Mutating an antibody Fv against an HTH hxlR-type domain-containing protein

The target is an HTH hxlR-type domain-containing protein from Pseudomonadota, or possibly one domain of it: MSTPSPEAVQFAKSAINEAMDILQRRWTLRLLWELKGATLTFRALQAQCGEVSPSVLNQRLAELREAGLVERGEGGYALTSMGVELTTAFSPLTAWAVRWKQSREA

The starting Fv, with its heavy chain (HC) and light chain (LC) each numbered sequentially, is: VH: EVQLVESGGGLVQPGGSLRLSCAASGFTSDYSFFHWVRQAPGKGLEWVASIRPGNGNTYYADSVKGRFTISADTSKNTAYLQMNSLRAEDTAVYYCARDLDLGFLSFDFAFAYWGQGTLVTVSS VL: DIQMTQSPSSLSASVGDRVTITCRASQDIYNYLAWYQQKPGKAPKLLIYSADYLQSGVPSRFSGSRSGTDFTLTISSLQPEDFATYYCQQDGVYPRELTFGQGTKVEIK

Structure prediction before any mutation:
């Protein structure tokens, strides 16, 4: 395997930081979760998220659309192909969390 | 301990109606779906309908759309399947199932919990 | 609509055999595939979720794998309690339609 260039390393750091910035925001993971396997209107998403303001929800959806993870079509919001791919990235974290909790219990 | 108990099965004539219930215990989350899955005698598994209790979102197989209605009562932790216009091909054991309740960082909704099933027979 | 084609429909095997069952999706379902075991008169039991993650309490002789839209359940050394029918199931693509494969019956040779 070749050693990655400094440019490739910097690109990867930037990509990871951008992804973390998006994923850390309140409601973002919840929206991805609600949209897996579904198309939901703005009102349906607001109802599922509970206490989110319309302003915050609109901003989160706009951020996810600009990131290419969510699209708006006829009938509401849905994940793009890249958005669905992102959801699969959580499978190993979920599996690890279960093992981690089991190791902590007497 | 998670338990699912189905009830309401029985013998009914074609064109008739039945209401199935699935009482759940050990669940505390609005994120987990109730599912109905049926199995005709000697046949495979067929998904029928799903509901998310907290928001009432429902999904149906094409074979039952317009005839079956899934609903939930969150205060009783119970889901229902109202089956109308029953046909002979609806004869099956009806299972209630629920997905893994691992929270909203888990995107896998595999059916981890199953009831014992209730038999619905549609015949003259 | 997503079709799940499971093969073989039945197989005969002996205790100790390595058994492989496959499931093919008609379109990309990512890793959103589960495997279930069902014995006569009993409800199905979850074995594998997310294509290759073993459910708690399931013996390690069971494993899953994915190559594109092809999914495989493997039993590394068949035991007497493993004679059953196995189903795959998908739940990963809009619109949400939960589709089972037709099943694979594993019988004693």
């Amino acid at each position: 395997m070749s050693t990655p260039s400094p440019e490739a390393v910097q690109f990867a750091k930037s990509a990871i930081n951008e992804a973390m910035d998006i994923l850390q925001r309140r409601w973002t993971l919840r929206l991805l979760w609600e949209l897996k396997g579904a198309t939901l209107t703005f009102r349906a998403l607001q109802a599922q998220c509970g206490e989110v303001s319309p302003s915050v929800l609109n901003q989160r959806l706009a951020e996810l659309r600009e990131a290419g993870l969510v699209e708006r079509g006829e009938g509401g919001y849905a994940l793009t192909s890249m958005g669905v791919e992102l959801t699969t990235a959580f499978s190993p974290l979920t599996a690890w969390a279960v093992r981690w909790k089991q190791s902590r219990e007497a | 301990e998670v338990q699912l108990v189905e009830s309401g099965g029985g013998l009914v004539q074609p064109g008739g109606s039945l209401r199935l219930s699935c009482a759940a215990s050990g669940f505390t989350s609005d994120y987990s779906f109730f599912h109905w899955v049926r199995q005709a005698p000697g046949k495979g598994l067929e998904w029928v309908a799903s509901i998310r209790p907290g928001n009432g979102n429902t999904y149906y197989a094409d074979s039952v759309k317009g005839r079956f209605t899934i609903s939930a009562d969150t205060s009783k932790n119970t889901a229902y399947l109202q089956m109308n216009s029953l046909r002979a091909e609806d004869t099956a054991v009806y299972y209630c199932a629920r997905d893994l309740d691992l929270g909203f960082l888990s995107f896998d909704f595999a059916f981890a919990y199953w009831g014992q099933g209730t038999l619905v027979t549609v015949s003259s | 609509d997503i079709q799940m084609t499971q093969s073989p429909s039945s197989l005969s095997a002996s205790v100790g055999d390595r058994v492989t069952i496959t499931c093919r999706a008609s379109q990309d379902i990512y890793n959103y595939l589960a495997w279930y075991q069902q014995k006569p008169g009993k409800a199905p039991k979850l074995l594998i979720y997310s294509a290759d993650y073993l459910q708690s309490g399931v013996p390690s002789r069971f494993s899953g794998s994915r190559s594109g839209t092809d999914f495989t359940l493997t039993i590394s050394s068949l035991q007497p309690e493993d004679f059953a029918t196995y189903y795959c199931q998908q739940d990963g693509v809009y619109p949400r339609e939960l589709t089972f494969g037709q099943g694979t019956k594993v019988e004693i040779k």

All structures and binding effects here are computed predictions, not experimental measurements.

With LC Y32Q in place, the binder is predicted to bind worse than the starting design. In CDR-L1, LC Tyr32 rests against target Lys36 and Thr88 and hydrogen-bonds to Thr87. Glutamine still meets Thr88 and bonds to Lys36, but gives up the Thr87 bond, and nearby contacts slip too. A flexible amide probably braces this area less well than a ring. The starting design remains the running best.

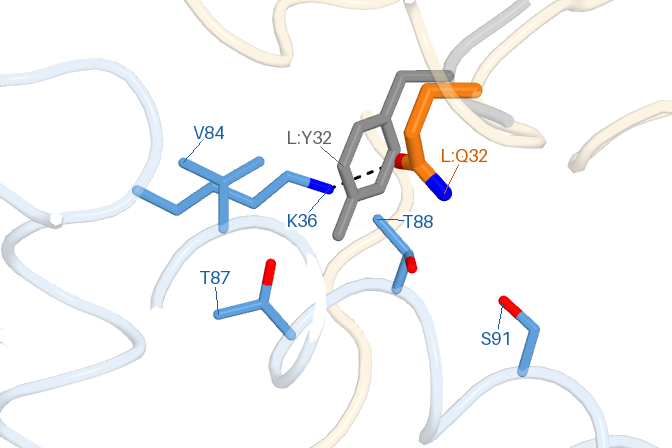
LC Y32Q beside target Lys36, Thr87 and Thr88, with the old side chain gray, the new one orange and target residues blue. Each close-up shows one of several predicted models, with close polar atoms joined by dashes; the text follows the consensus of the predictions, so the two can differ.

Computed against the running best, HC F107L + LC Y32E + LC Y94R is strongly negative for binding. In CDR-H3, HC Phe107 nestles among target Leu32, Trp33, Lys36, Thr87 and Phe90, while LC Tyr94 in CDR-L3 lies along the target loop from Gly37 to Thr39. The variant removes three interface rings at once and cannot be placed reliably, so no single mutation can be blamed.

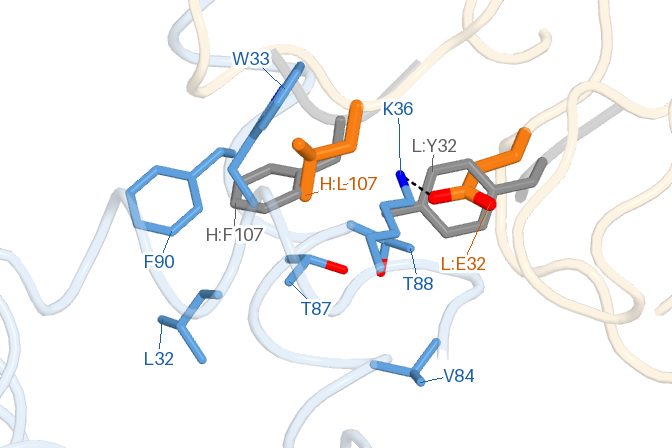
HC F107L and LC Y32E with target Leu32, Trp33, Lys36, Thr87 and Phe90.

In simulations, the HC Y31W variant is predicted to bind about as favorably as the running best. The CDR-H1 tyrosine leans on target Trp33, whereas the larger tryptophan finds no lasting contact. That touch apparently contributes little, and the mutation is not kept.

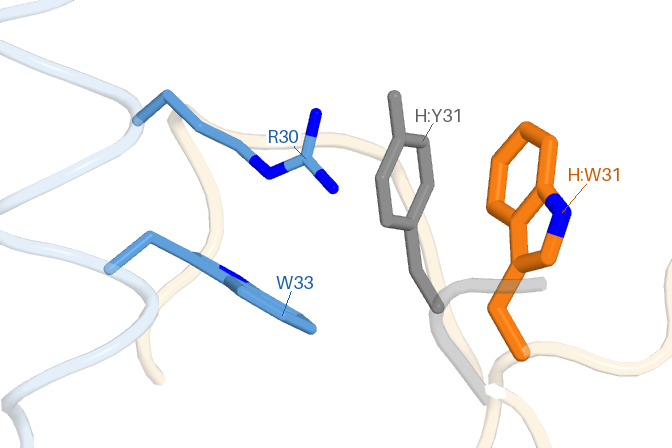
HC Y31W near target Arg30 and Trp33.

HC G103W + HC S106M + LC Y30M leaves a much weaker predicted binder. In CDR-H3, HC Gly103 grazes target Trp33 and HC Ser106 bonds to it through the backbone, while LC Tyr30 in CDR-L1 covers target Val84 and Thr88. The variant has no dependable bound structure. Added bulk may distort CDR-H3, but the lost tyrosine could also matter.

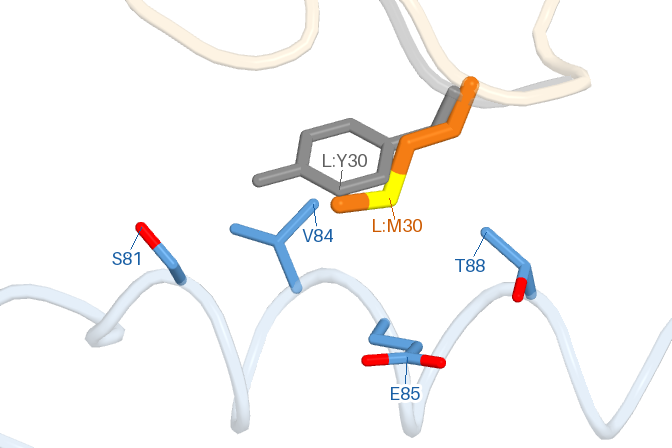
LC Y30M with target Ser81, Val84, Glu85 and Thr88.

Variant LC P95S, modelled against the target, shows a gain in affinity. The CDR-L3 proline makes no consistent contact, and serine only brushes target Gly37, too little to explain the result. Removing proline's backbone restraint may let CDR-L3 settle better against the target loop. This variant becomes the running best.

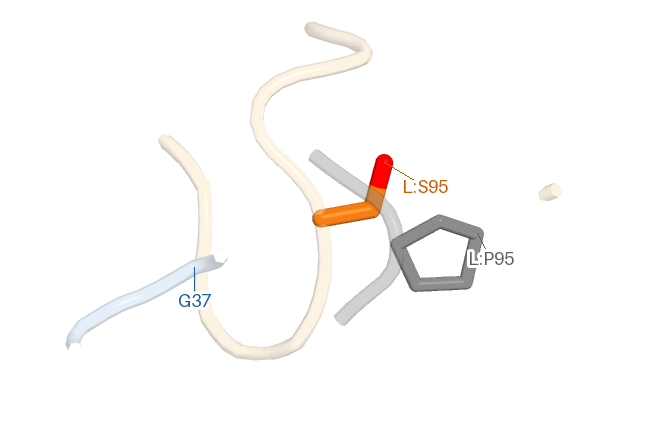
LC P95S beside target Gly37.

I'd call LC Y32H a predicted loser for binding. In the running best, LC Tyr32 also hydrogen-bonds to the backbone of target Thr87 and Thr88. Histidine keeps the contacts with Lys36 and Thr88 and one bond to Thr87, but misses those backbone bonds. Like glutamine, it seems unable to match tyrosine's long ring tipped with a hydroxyl, so tyrosine stays.

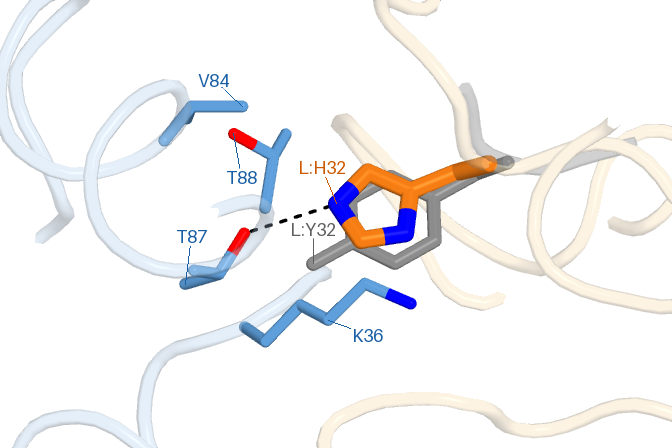
LC Y32H with target Lys36, Val84, Thr87 and Thr88.

With HC F107V in place, the binder is expected to bind far worse. Valine keeps the backbone hydrogen bond and side-chain contact with target Lys36 but no longer reaches Leu32, Trp33, Thr87 or Phe90. HC Phe109 also loses its hold, and a new contact between HC Leu102 and target Thr94 does not compensate. Valine is hydrophobic but apparently too small for this pocket.

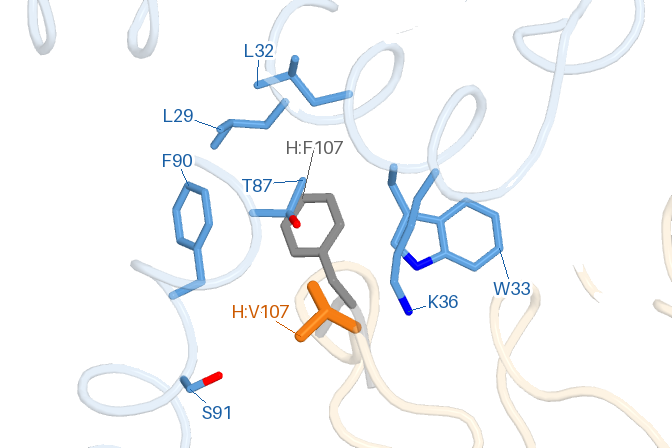
HC F107V with target Leu32, Trp33, Lys36, Thr87 and Phe90.

The computed outcome for HC F107T is strongly negative compared with the running best. Threonine, valine-sized but polar, holds none of phenylalanine's contacts. HC Phe109 leaves target Trp33, and LC Tyr32 loses its bonds to the target backbone. Both small replacements suggest that HC Phe107 anchors its neighbors as well as filling the pocket, and it is retained.

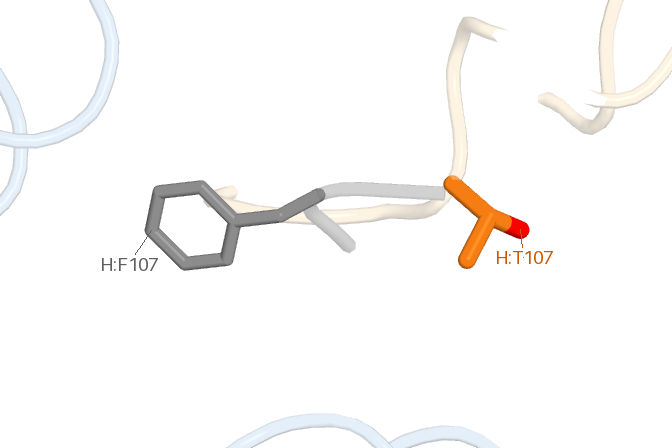
HC F107T with the old binder laid onto the new pose, where no target residue is close enough to be drawn.

In simulations, LC S50L + LC R96K is expected to bind far less favorably than the running best. LC Ser50 in CDR-L2 hydrogen-bonds to target Ser91, and LC Arg96 in CDR-L3 bonds to the backbone of target Lys36 and Gly37. Leucine has no hydroxyl, and lysine keeps the charge without arginine's broad hydrogen-bonding head. No trustworthy complex emerges, and either mutation could be responsible.

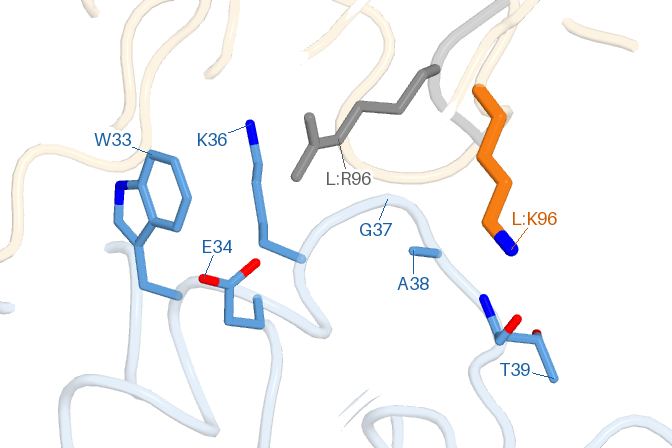
LC R96K, with the variant laid onto the earlier design's pose, near target Trp33, Glu34, Lys36 and Gly37.

HC N57D + HC F109Y + LC Y32F leaves a weaker binder in the model. In CDR-H2, aspartate preserves asparagine's hydrogen bond to target Gln48. In CDR-H3, HC Tyr109 only skims target Trp33 and Lys36, which phenylalanine pressed against. LC Phe32 stays in place but, without a hydroxyl, forms none of tyrosine's hydrogen bonds. LC Arg96 gains bonds to the target backbone, while LC Asp91 loses a salt bridge to target Lys36. The result fits a preference for LC Tyr32 without isolating it.

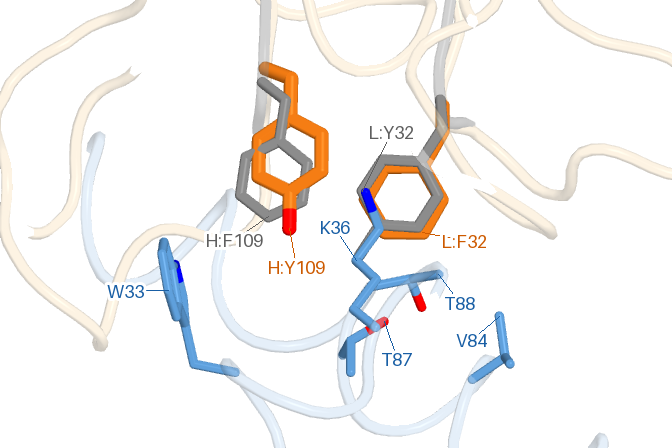
LC Y32F and HC F109Y with target Trp33, Lys36, Thr87 and Thr88.

Variant HC F107N + LC D91Y + LC G92Y shows a large predicted loss in affinity. It puts a small polar group in place of the pocket-filling ring, removes the CDR-L3 acid that pairs with target Lys36, and adds bulk where glycine skirts target Lys36 and Gly37. The model cannot settle on a binding mode. Losing HC Phe107 might be enough, though the others may contribute.

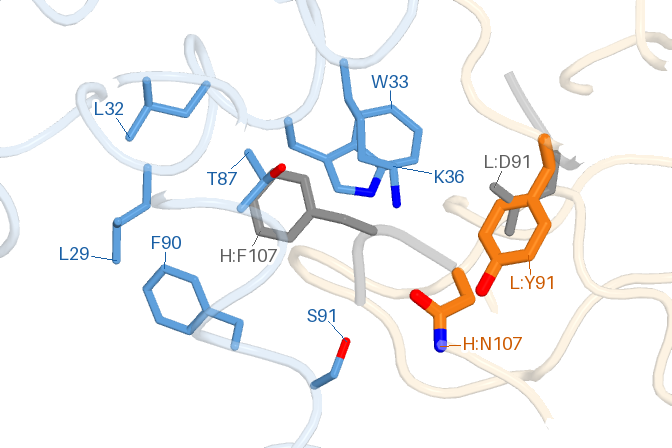
HC F107N and LC D91Y with target Leu32, Trp33, Lys36 and Phe90.

I'd call HC Y59L + LC Y53W + LC Y94Q a heavy loser for computed binding. In CDR-L2, LC Tyr53 spans target Ser91, Pro92 and Ala95, but tryptophan meets only Ala95. HC position 59 in CDR-H2 trades a faint touch on target Ala38 for one on Gly37, and LC position 94 moves from target Gly37 to Val84. HC Phe107 and LC Tyr32 each lose an interaction with target Lys36, suggesting that the whole fit shifts.

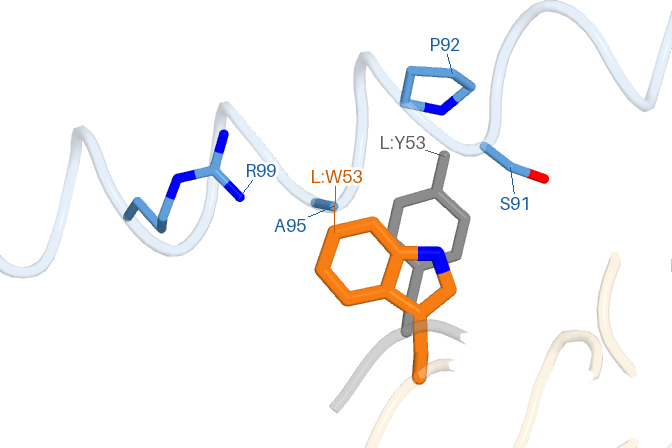
LC Y53W with target Ser91, Pro92, Ala95 and Arg99.

With HC Y59I + LC S50L in place, the binder is predicted to bind far worse, and its position on the target becomes uncertain. HC Tyr59 only grazes target Ala38, whereas LC Ser50 supplies a hydrogen bond to target Ser91. Both variants containing LC S50L lose a reliable pose, which casts suspicion on leucine there, although it is never tested alone.

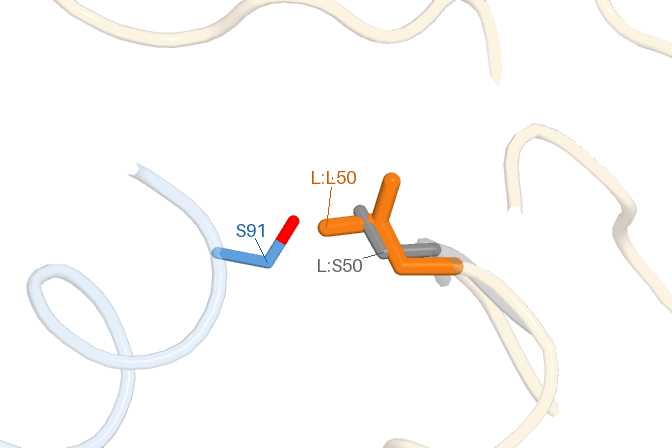
LC S50L beside target Ser91.

Computed against the running best, LC R96L is negative for binding. The backbone-to-backbone bond with target Gly37 survives, since it needs no particular side chain. Arginine's bond to the target Lys36 backbone and its close fit against Gly37 disappear. Exposed loop backbone likely favors a long hydrogen-bond donor over a hydrocarbon, and the running best still carries only LC P95S.

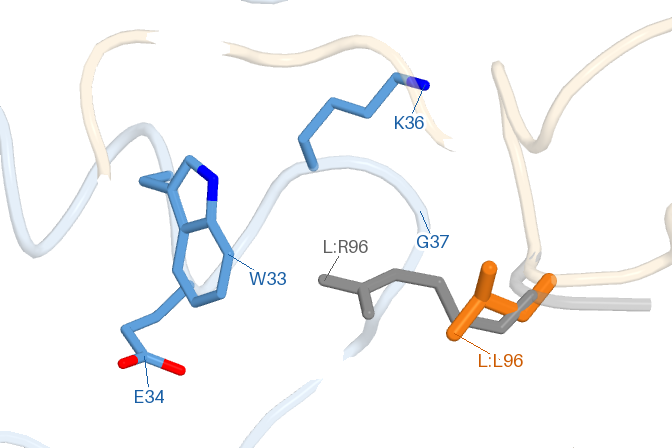
LC R96L with target Trp33, Glu34, Lys36 and Gly37.

In simulations, HC Y31R + HC F109R is predicted to bind more favorably than the running best. HC Arg31 lies against target Trp33, which tyrosine by now only brushes. HC Arg109 gives up phenylalanine's contact with target Lys36 but keeps Trp33 and hydrogen-bonds to its backbone. Arginine can both lie against an aromatic ring and donate hydrogen bonds, which may suit this spot. HC Gly103 also gains a bond to target Trp33. LC Tyr32 loses its bonds to the target backbone, so those are apparently dispensable here. Both mutations are carried forward and share the credit.

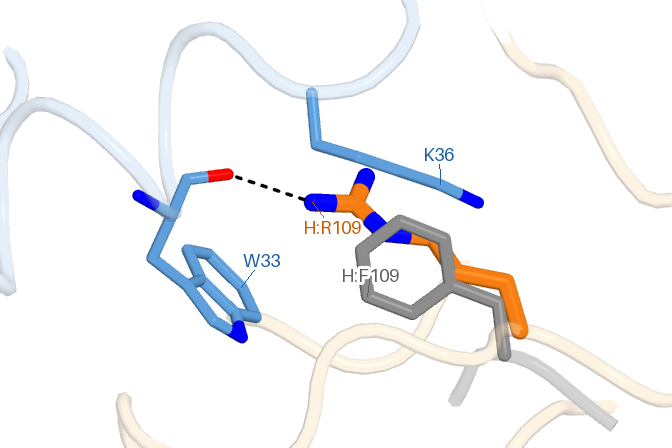
HC F109R with target Trp33 and Lys36.

HC R31F + LC D52E + LC L98Y leaves a stronger predicted binder. HC Phe31 keeps the contact with target Trp33 and adds Arg30, perhaps because a neutral ring is a better neighbor for that positive charge than another arginine. Neither LC position touches the target consistently before or after, so any effect there is likely indirect. HC Asn55 loses target Gln48, and HC Arg52 loses Trp33. All three mutations enter the running best, with their separate effects unknown.

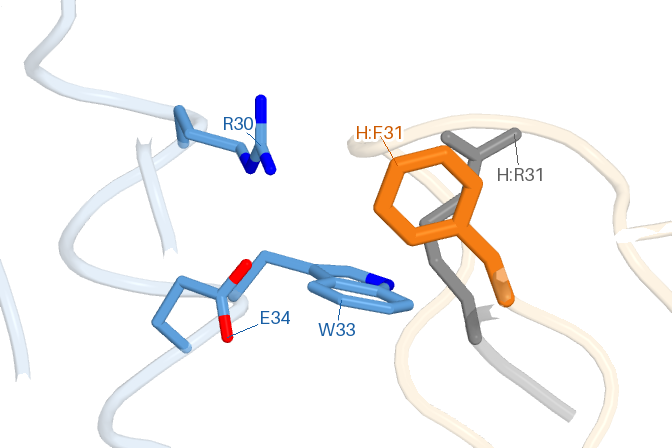
HC R31F with target Arg30, Trp33 and Glu34.

Variant HC F31Y shows essentially no change in modelled affinity. Tyrosine keeps the ring contacts with target Arg30 and Trp33 and adds a hydrogen bond to Arg30. That bond may merely replace one with water, and phenylalanine stays.

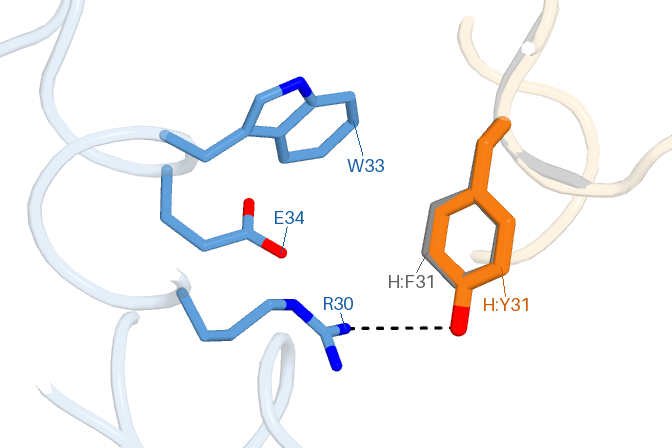
HC F31Y with target Arg30, Trp33 and Glu34.

I'd call HC G103W + LC Y30K a loser for predicted binding, by a wide margin. HC Trp103 touches target Trp33 as faintly as glycine does. LC Lys30 keeps tyrosine's contacts with target Val84 and Glu85, adds Thr88, and bonds to Ser81 in place of tyrosine's bond to its backbone. Other contacts appear too, so the contacts do not explain the loss. Strain from replacing glycine is possible, but both HC G103W variants also remove LC Tyr30.

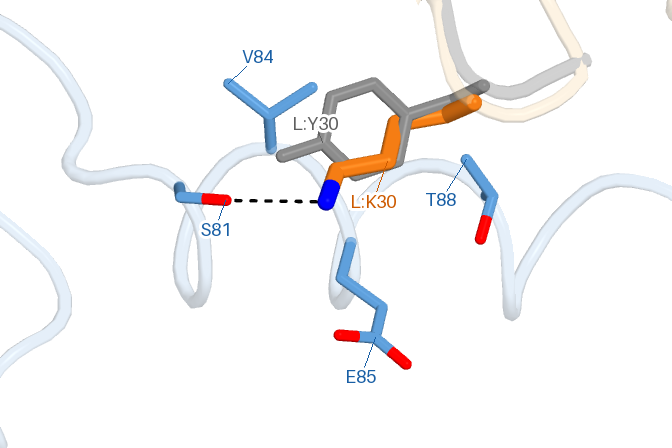
LC Y30K with target Ser81, Val84, Glu85 and Thr88.

The best design overall carries HC Y31F + HC F109R + LC D52E + LC P95S + LC L98Y. It has a confidently modelled interface and is predicted to bind far better than the start: VH: EVQLVESGGGLVQPGGSLRLSCAASGFTSDFSFFHWVRQAPGKGLEWVASIRPGNGNTYYADSVKGRFTISADTSKNTAYLQMNSLRAEDTAVYYCARDLDLGFLSFDRAFAYWGQGTLVTVSS VL: DIQMTQSPSSLSASVGDRVTITCRASQDIYNYLAWYQQKPGKAPKLLIYSAEYLQSGVPSRFSGSRSGTDFTLTISSLQPEDFATYYCQQDGVYSREYTFGQGTKVEIK

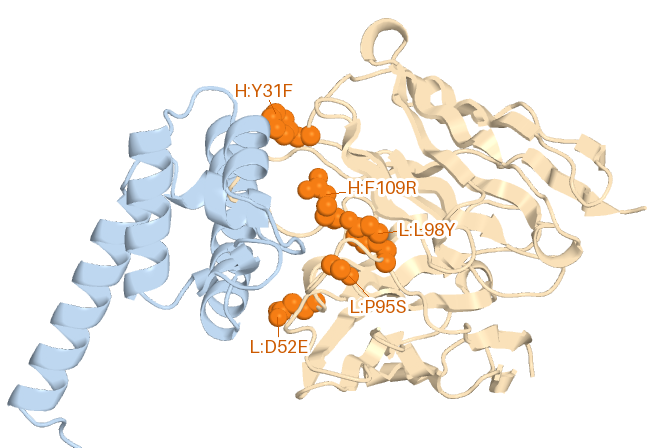
The final complex, with the target pale blue, the binder pale orange and side chains that differ from the start as orange spheres.

The predictions favor, above all, a large hydrophobic ring at HC Phe107, set among target Leu32, Trp33, Lys36, Thr87 and Phe90. Beside it, HC Phe104 covers target Arg30 and Trp33, and HC Leu105 meets Leu29 and Phe90. Along the helix bearing target Thr87 and Thr88, they favor LC Tyr32 with both ring and hydroxyl, flanked by LC Tyr30 and LC Tyr53. The target's Lys36 and Gly37 loop calls for hydrogen-bonding partners, notably LC Arg96 and the CDR-L3 backbone, with serine preferred to proline at LC position 95. HC Arg52 supplies a salt bridge to target Glu34.

HC position 31 is tolerant, with phenylalanine and tyrosine serving about equally. Arginine at HC position 109 belongs to an improved pair, though it shows no firm contact in the final model.

The predictions argue against small side chains at HC position 107, substitutes for LC Tyr32 and leucine in place of LC Arg96. On weaker evidence from combined mutations, they also discourage bulk at HC Gly103 and LC Ser50, and replacing LC Tyr30 or LC Tyr53.